# Supplementary Note: Sequential substitutions in a nanobody against a Clostridia lecithin retinol acyltransferase family protein

## Starting design and its placement

The target was a lecithin retinol acyltransferase family protein from Clostridia; the sequence used may represent one domain of it. The binder was a nanobody (VHH) of 116 residues. Both are numbered sequentially along the chains shown.

Target sequence: MKWVYRECQYGDIIRVKLGSVYHYGIFASEDEVIAFGLPPTAENLKNQQDIKVLATDIDVFSCGNMIETAQLTLNEKRKRQSPDKTVSAARARIGEGSYNLIHNNCEHFVNEIVFGKKISEQELEVRRKWMRFHENKEGL

Starting binder sequence: QVQLVESGGGLVRTGGSLRLSCAASGSIDDSYAMKWYRQAPGLQREWIATILSDGTVYYASSVEGRFTGSRENEETVYLYLNNLEPEDTAVYYCEVRNYVTGESYWGQGTQVTVSS

No laboratory measurements informed this note: structures and binding outcomes alike are computational predictions.

The starting nanobody was modelled against a site built from target helix residues (A42, E43, N44, D59, V60), strand residue L18 and several loop residues, including D31, L38, T41, D57, C63, G64 and N65. Much of this surface is acidic, with a smaller nonpolar area around L38 and V60.

Binder K35, in CDR1, formed salt bridges with target D57 and D59, and framework Y37 hydrogen-bonded to D59. Framework W47 lay against D59, V60 and C63, while Y58 of CDR2 covered L38 and V60. Framework S61 hydrogen-bonded to C63 and N65. Framework E64 hydrogen-bonded to T41 and to the backbone of E43, although its own charge sat close to that of E43. In CDR3, R97 paired with target E30 and D31, and Y99 rested against D31.

Each design below was compared with the running best, which at the outset was this starting nanobody.

## Y99H

The first design replaced binder Y99, in CDR3, with histidine. The tyrosine had rested against target D31, next to the salt bridges made by binder R97.

Binding to the target after Y99H was predicted to be reduced, tentatively, and by a large margin. The starting nanobody remained the running best. The model gave no reliable placement for H99, so its contacts could not be read. Histidine is a smaller aromatic than tyrosine and may have filled the space beside D31 less well.

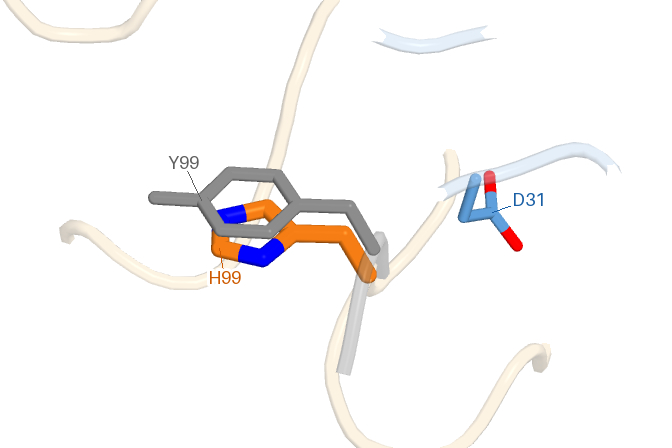
Close-up of Y99H laid onto the earlier design's pose, with the old side chain in gray, the new one in orange and target residue D31 in blue. These views use one predicted model apiece and draw its polar contacts as dashes; some don't hold up in repeat predictions, and the text doesn't count them.

## Y58D

This design replaced binder Y58, in CDR2, with aspartate. The tyrosine ring had covered target L38 and V60, the nonpolar part of the site.

Adding Y58D to the binder was expected to make binding much weaker, and the substitution was not kept. The predicted complex was too uncertain to assign contacts to D58. A likely reason is that a small, charged side chain is a poor partner for leucine and valine, and the acidic surroundings would not welcome another negative charge.

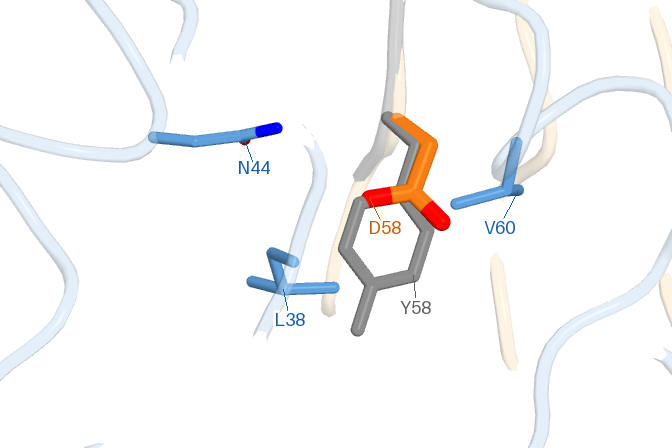
Close-up of Y58D laid onto the earlier design's pose, with target residues L38, N44 and V60.

## Y58F

At the same CDR2 position, tyrosine was replaced with phenylalanine, which removes the hydroxyl group and keeps the aromatic ring. The starting contacts were again those with target L38 and V60.

With Y58F, binding was predicted to improve greatly over the running best, and the substitution was carried forward. F58 kept the contacts with L38 and V60. Nearby, binder W47 gained contact with target G64 and lost contact with V60. The gain may reflect a better match between a fully nonpolar ring and these two nonpolar residues, without a hydroxyl to keep solvated.

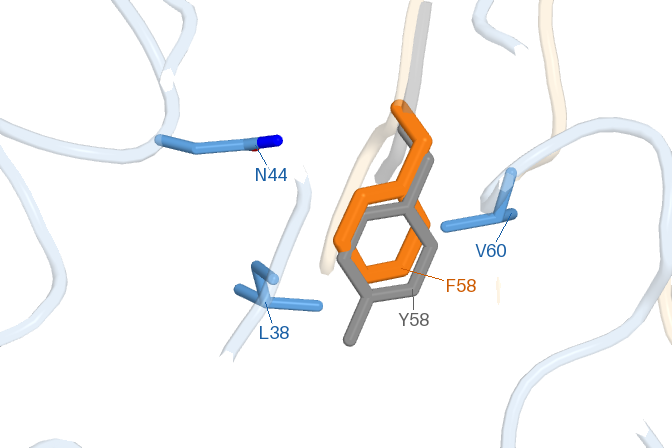
Close-up of Y58F, with target residues L38, N44 and V60.

## Y99L

With F58 in place, binder Y99 was replaced with leucine. In this running best, Y99 made only marginal contact with target D31.

The Y99L variant was scored against the running best, and its predicted binding was judged far worse. The F58 design was retained. The nanobody was modelled in a different pose, where L99 lay against target S88, R91 and A92 and its backbone hydrogen-bonded to S88 and R91. Leucine offers an acidic surface little, which may have favored the move, but the contacts alone do not establish this.

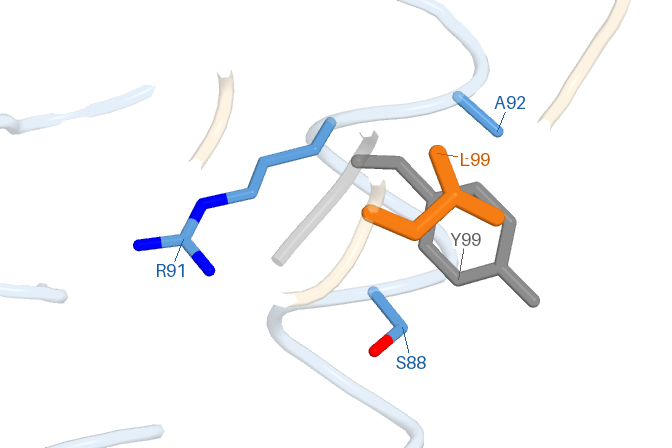
Close-up of Y99L with the old binder laid onto the new pose, showing target residues S88, R91 and A92.

## K35R

This design replaced binder K35, in CDR1, with arginine, so the positive charge was preserved. The lysine had formed salt bridges with target D57 and D59.

In terms of binding the target, K35R presumably made the binder far inferior to the running best, which stayed unchanged. No dependable position emerged for R35. Since the charge was the same, charge alone cannot explain the loss; the larger arginine head group may have fitted poorly in the space occupied by lysine.

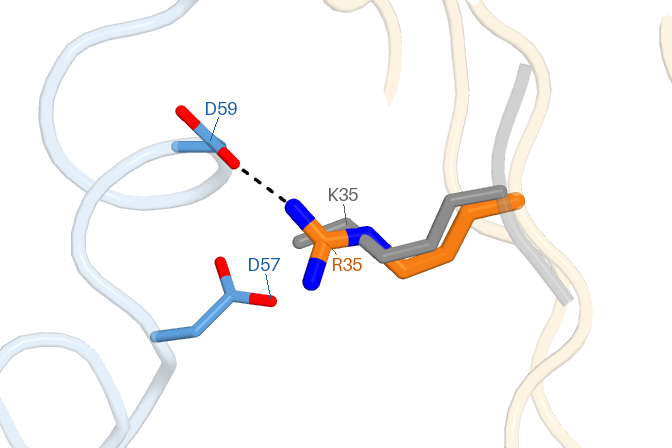
Close-up of K35R, with target residues D57 and D59.

## F58P

Binder F58, which covered target L38 and V60, was replaced with proline. This exchanged a large aromatic side chain for a compact ring that also constrains the backbone.

For the F58P variant, binding was expected to be much weaker than the running best's, and F58 was retained. The prediction left the location of P58 unresolved. Loss of the aromatic surface over L38 and V60 is a plausible cause, and altered backbone freedom in CDR2 may have added to it.

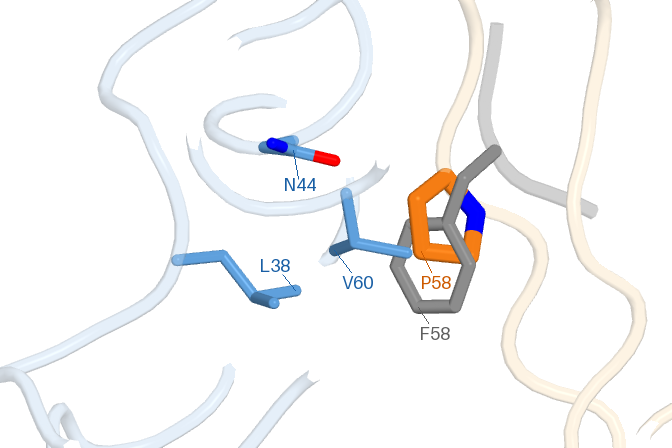
Close-up of F58P, with target residues L38, N44 and V60.

## G102K

This design replaced binder G102, in CDR3, with lysine. The glycine, having no side chain, had only marginal contact with target D31.

Binding to the target after G102K was predicted to be improved, tentatively. The gain was plain though not large, and the substitution was carried forward alongside Y58F. K102 formed a salt bridge with D31, while binder Y99 gained a hydrogen bond and packing contact with target D57. The added positive charge suits this acidic area and probably contributed to the gain.

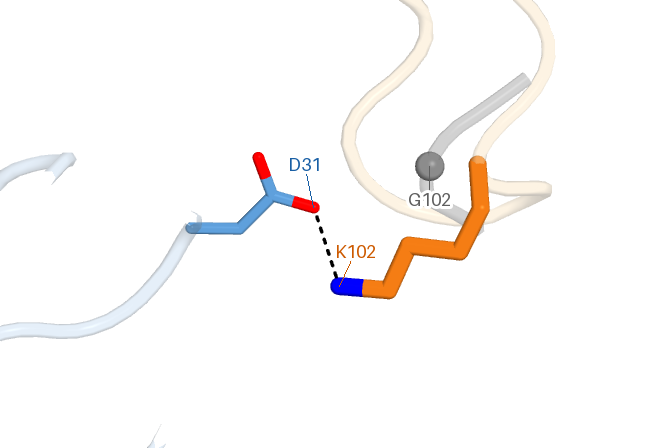
Close-up of G102K, with target residue D31.

## R97H

With F58 and K102 both present, binder R97 in CDR3 was replaced with histidine. The arginine had formed a salt bridge with target D31, the same residue now engaged by K102.

Adding R97H to the binder was expected to make binding much weaker, so R97 was kept. H97 could not be placed with confidence. Histidine is shorter than arginine and usually largely uncharged near neutral pH, so it would probably be a weaker partner for D31.

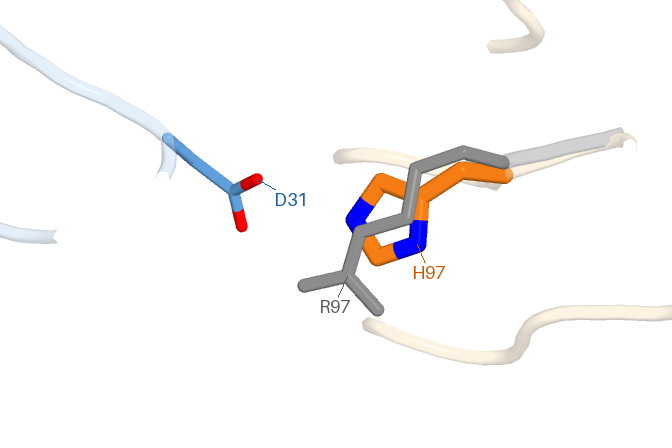
Close-up of R97H laid onto the earlier design's pose, with target residue D31.

## F58R

Binder F58 was replaced with arginine, placing a long, positively charged side chain where the phenylalanine had covered target L38 and V60.

With F58R, binding was predicted to deteriorate versus the running best, by a plain margin, and the substitution was dropped. R58 still lay against V60 but no longer contacted L38. Exchanging a nonpolar ring for a charged chain probably cost part of the nonpolar contact, and no new salt bridge was predicted in return.

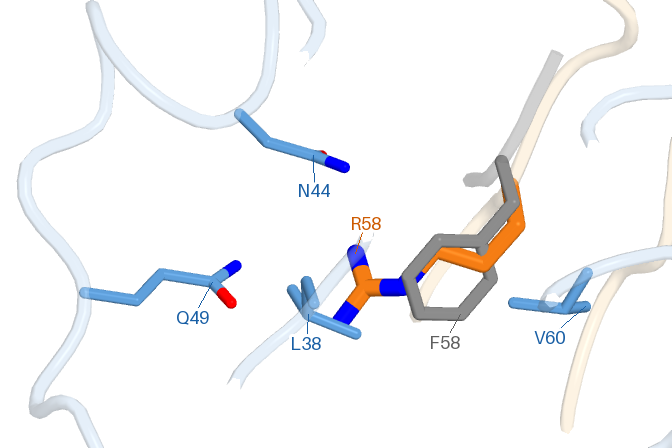
Close-up of F58R, with target residues L38, N44, Q49 and V60.

## F58L

Here binder F58 was replaced with leucine, which is also nonpolar but lacks an aromatic ring. The residue being replaced covered target L38 and V60.

The F58L variant was scored against the running best, and its predicted binding was judged far worse. F58 stayed in place. The modelled interface was not certain enough to show what L58 touched. Because leucine is itself nonpolar, greasiness alone does not appear sufficient here; the broader, flat surface of an aromatic ring may matter.

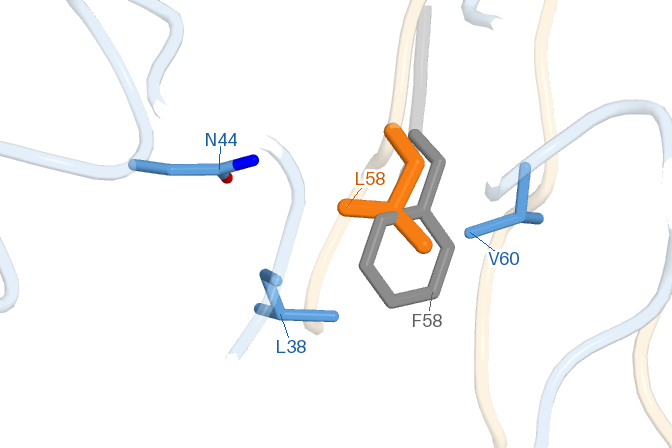
Close-up of F58L, with target residues L38, N44 and V60.

## T50W

This design replaced binder T50, in CDR2, with tryptophan. The threonine had made only slight contact with target V60.

In terms of binding the target, T50W presumably made the binder far inferior to the running best, and T50 was retained. The new side chain had no trustworthy placement. Tryptophan is much larger than threonine, so crowding at this close-set position is a reasonable inference.

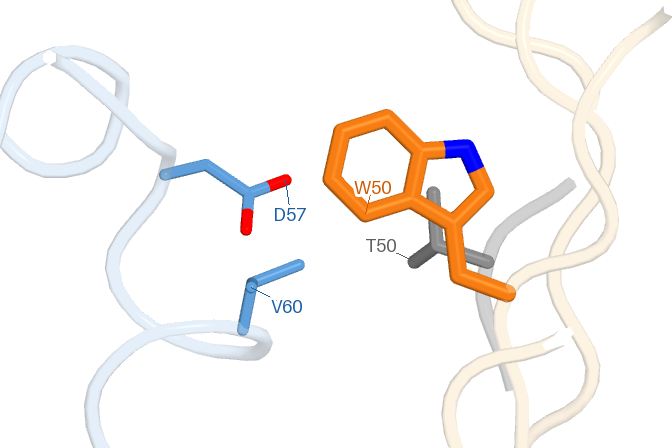
Close-up of T50W, with target residues D57 and V60.

## Y99A

Binder Y99 was replaced with alanine, removing nearly all of the side chain. In the running best, the tyrosine lay against target D31 and D57 and hydrogen-bonded to D57.

For the Y99A variant, binding was expected to be on par with the running best's. As it brought no clear gain, Y99 was kept. A99 still touched D31, but both contacts with D57 were gone. The tyrosine's hydrogen bond to D57 therefore seems to have contributed little to the predicted binding.

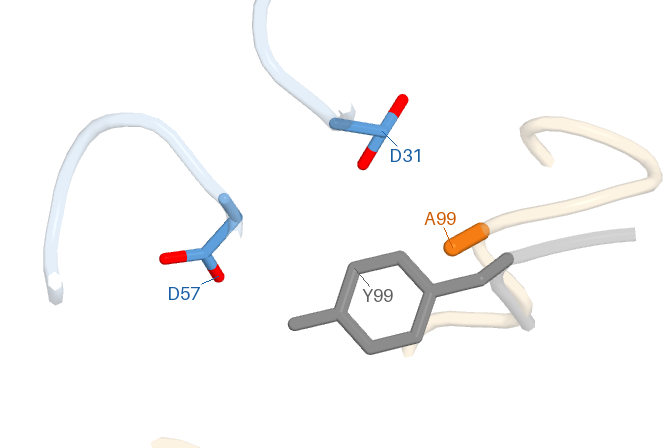
Close-up of Y99A, with target residues D31 and D57.

## F58W

This design replaced binder F58 with tryptophan, a larger aromatic residue, at the position covering target L38 and V60.

Binding to the target after F58W was predicted to be reduced, tentatively, and by a large margin; F58 was retained. The model did not fix W58 in a credible position. Since aromaticity was preserved, the additional bulk may have been the problem.

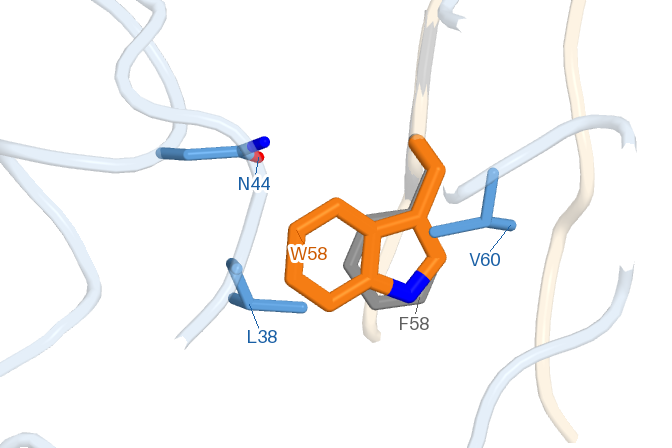
Close-up of F58W laid onto the earlier design's pose, with target residues L38, N44 and V60.

## R97Y

Binder R97 was replaced with tyrosine, exchanging the positive charge that paired with target D31 for a neutral aromatic ring.

Adding R97Y to the binder was expected to make binding weaker, by a plain margin, and the running best was unchanged. The nanobody took up a different modelled pose, with Y97 against target I94 in place of the D31 salt bridge. Loss of the charge that matched D31 probably weakened the original arrangement.

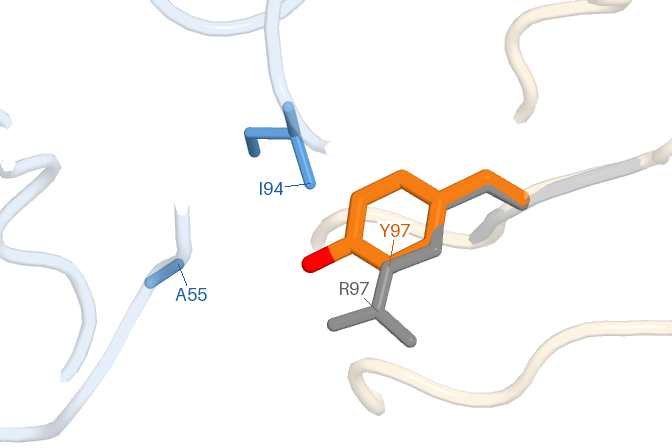
Close-up of R97Y with the old binder laid onto the new pose, showing target residues A55 and I94.

## T50N

Binder T50 was replaced with asparagine, a polar residue only modestly larger than threonine. The original contact with target V60 was slight.

With T50N, binding was predicted to deteriorate greatly versus the running best, and the substitution was not adopted. N50 had no firmly predicted contacts. Asparagine is more polar than threonine and lacks its methyl group, which may suit the neighborhood of V60 less well, but such a slight original contact does not account for the size of the loss.

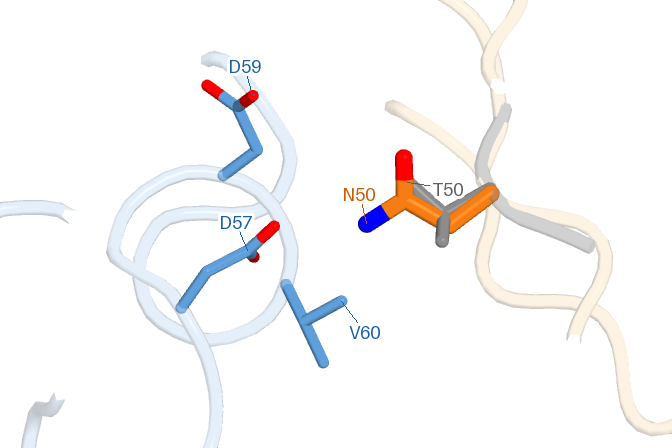
Close-up of T50N laid onto the earlier design's pose, with target residues D57, D59 and V60.

## Y99I

Binder Y99 was replaced with isoleucine, a bulky nonpolar residue. The tyrosine had contacted target D31 and D57, including a hydrogen bond to D57.

The Y99I variant was scored against the running best, and its predicted binding was judged far worse. Y99 was retained. I99 held no lasting contact with the target. Because alanine had been tolerated here, loss of the tyrosine contacts is not a sufficient explanation; a bulky nonpolar side chain may itself be unfavorable beside these acidic residues.

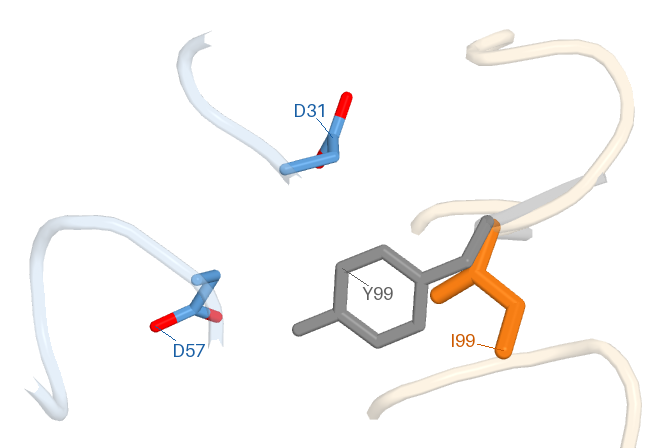
Close-up of Y99I, with target residues D31 and D57.

## Overall best design

The overall best design was the starting nanobody carrying Y58F + G102K. It was predicted to bind far better than the start, with moderate confidence in the modelled interface.

Final binder sequence: QVQLVESGGGLVRTGGSLRLSCAASGSIDDSYAMKWYRQAPGLQREWIATILSDGTVFYASSVEGRFTGSRENEETVYLYLNNLEPEDTAVYYCEVRNYVTKESYWGQGTQVTVSS

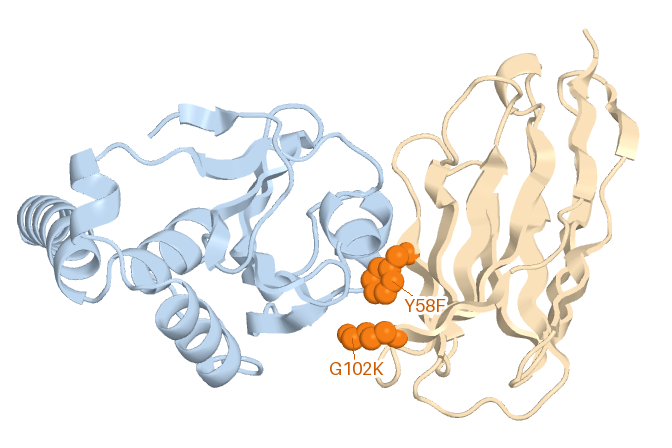
The whole final complex, with the target in pale blue, the binder in pale orange and the side chains that differ from the start shown as orange spheres.

## What this target wants from a binder

The predictions favor a binder that matches the target's acidic patches with positive charge and covers its small nonpolar area with a ring of the right size. At binder position 58, facing target L38 and V60, phenylalanine was preferred over every alternative examined. Tyrosine was workable but weaker, while aspartate, arginine, proline, leucine and tryptophan were all disfavored.

Around target D31, the predictions favor arginine at binder position 97 and lysine at position 102; only glycine was compared with that lysine. At position 35, lysine facing D57 and D59 is best left alone, since even arginine was strongly disfavored. Positive charge helps here only when the side chain also fits.

Binder position 99 is less demanding in one respect: alanine matched tyrosine once K102 was present. Leucine and isoleucine are best avoided, as is histidine, although histidine and leucine were examined before K102 was introduced. Threonine at position 50 should be kept despite its slight contact, because both tryptophan and asparagine were predicted to be costly.

Binder W47, S61 and E64 also contribute to the final modelled interface, through contacts with D59, C63, G64, N65, T41 and E43. None was varied, so their importance remains untested, including whether the closeness of E64 to the like-charged E43 carries a cost.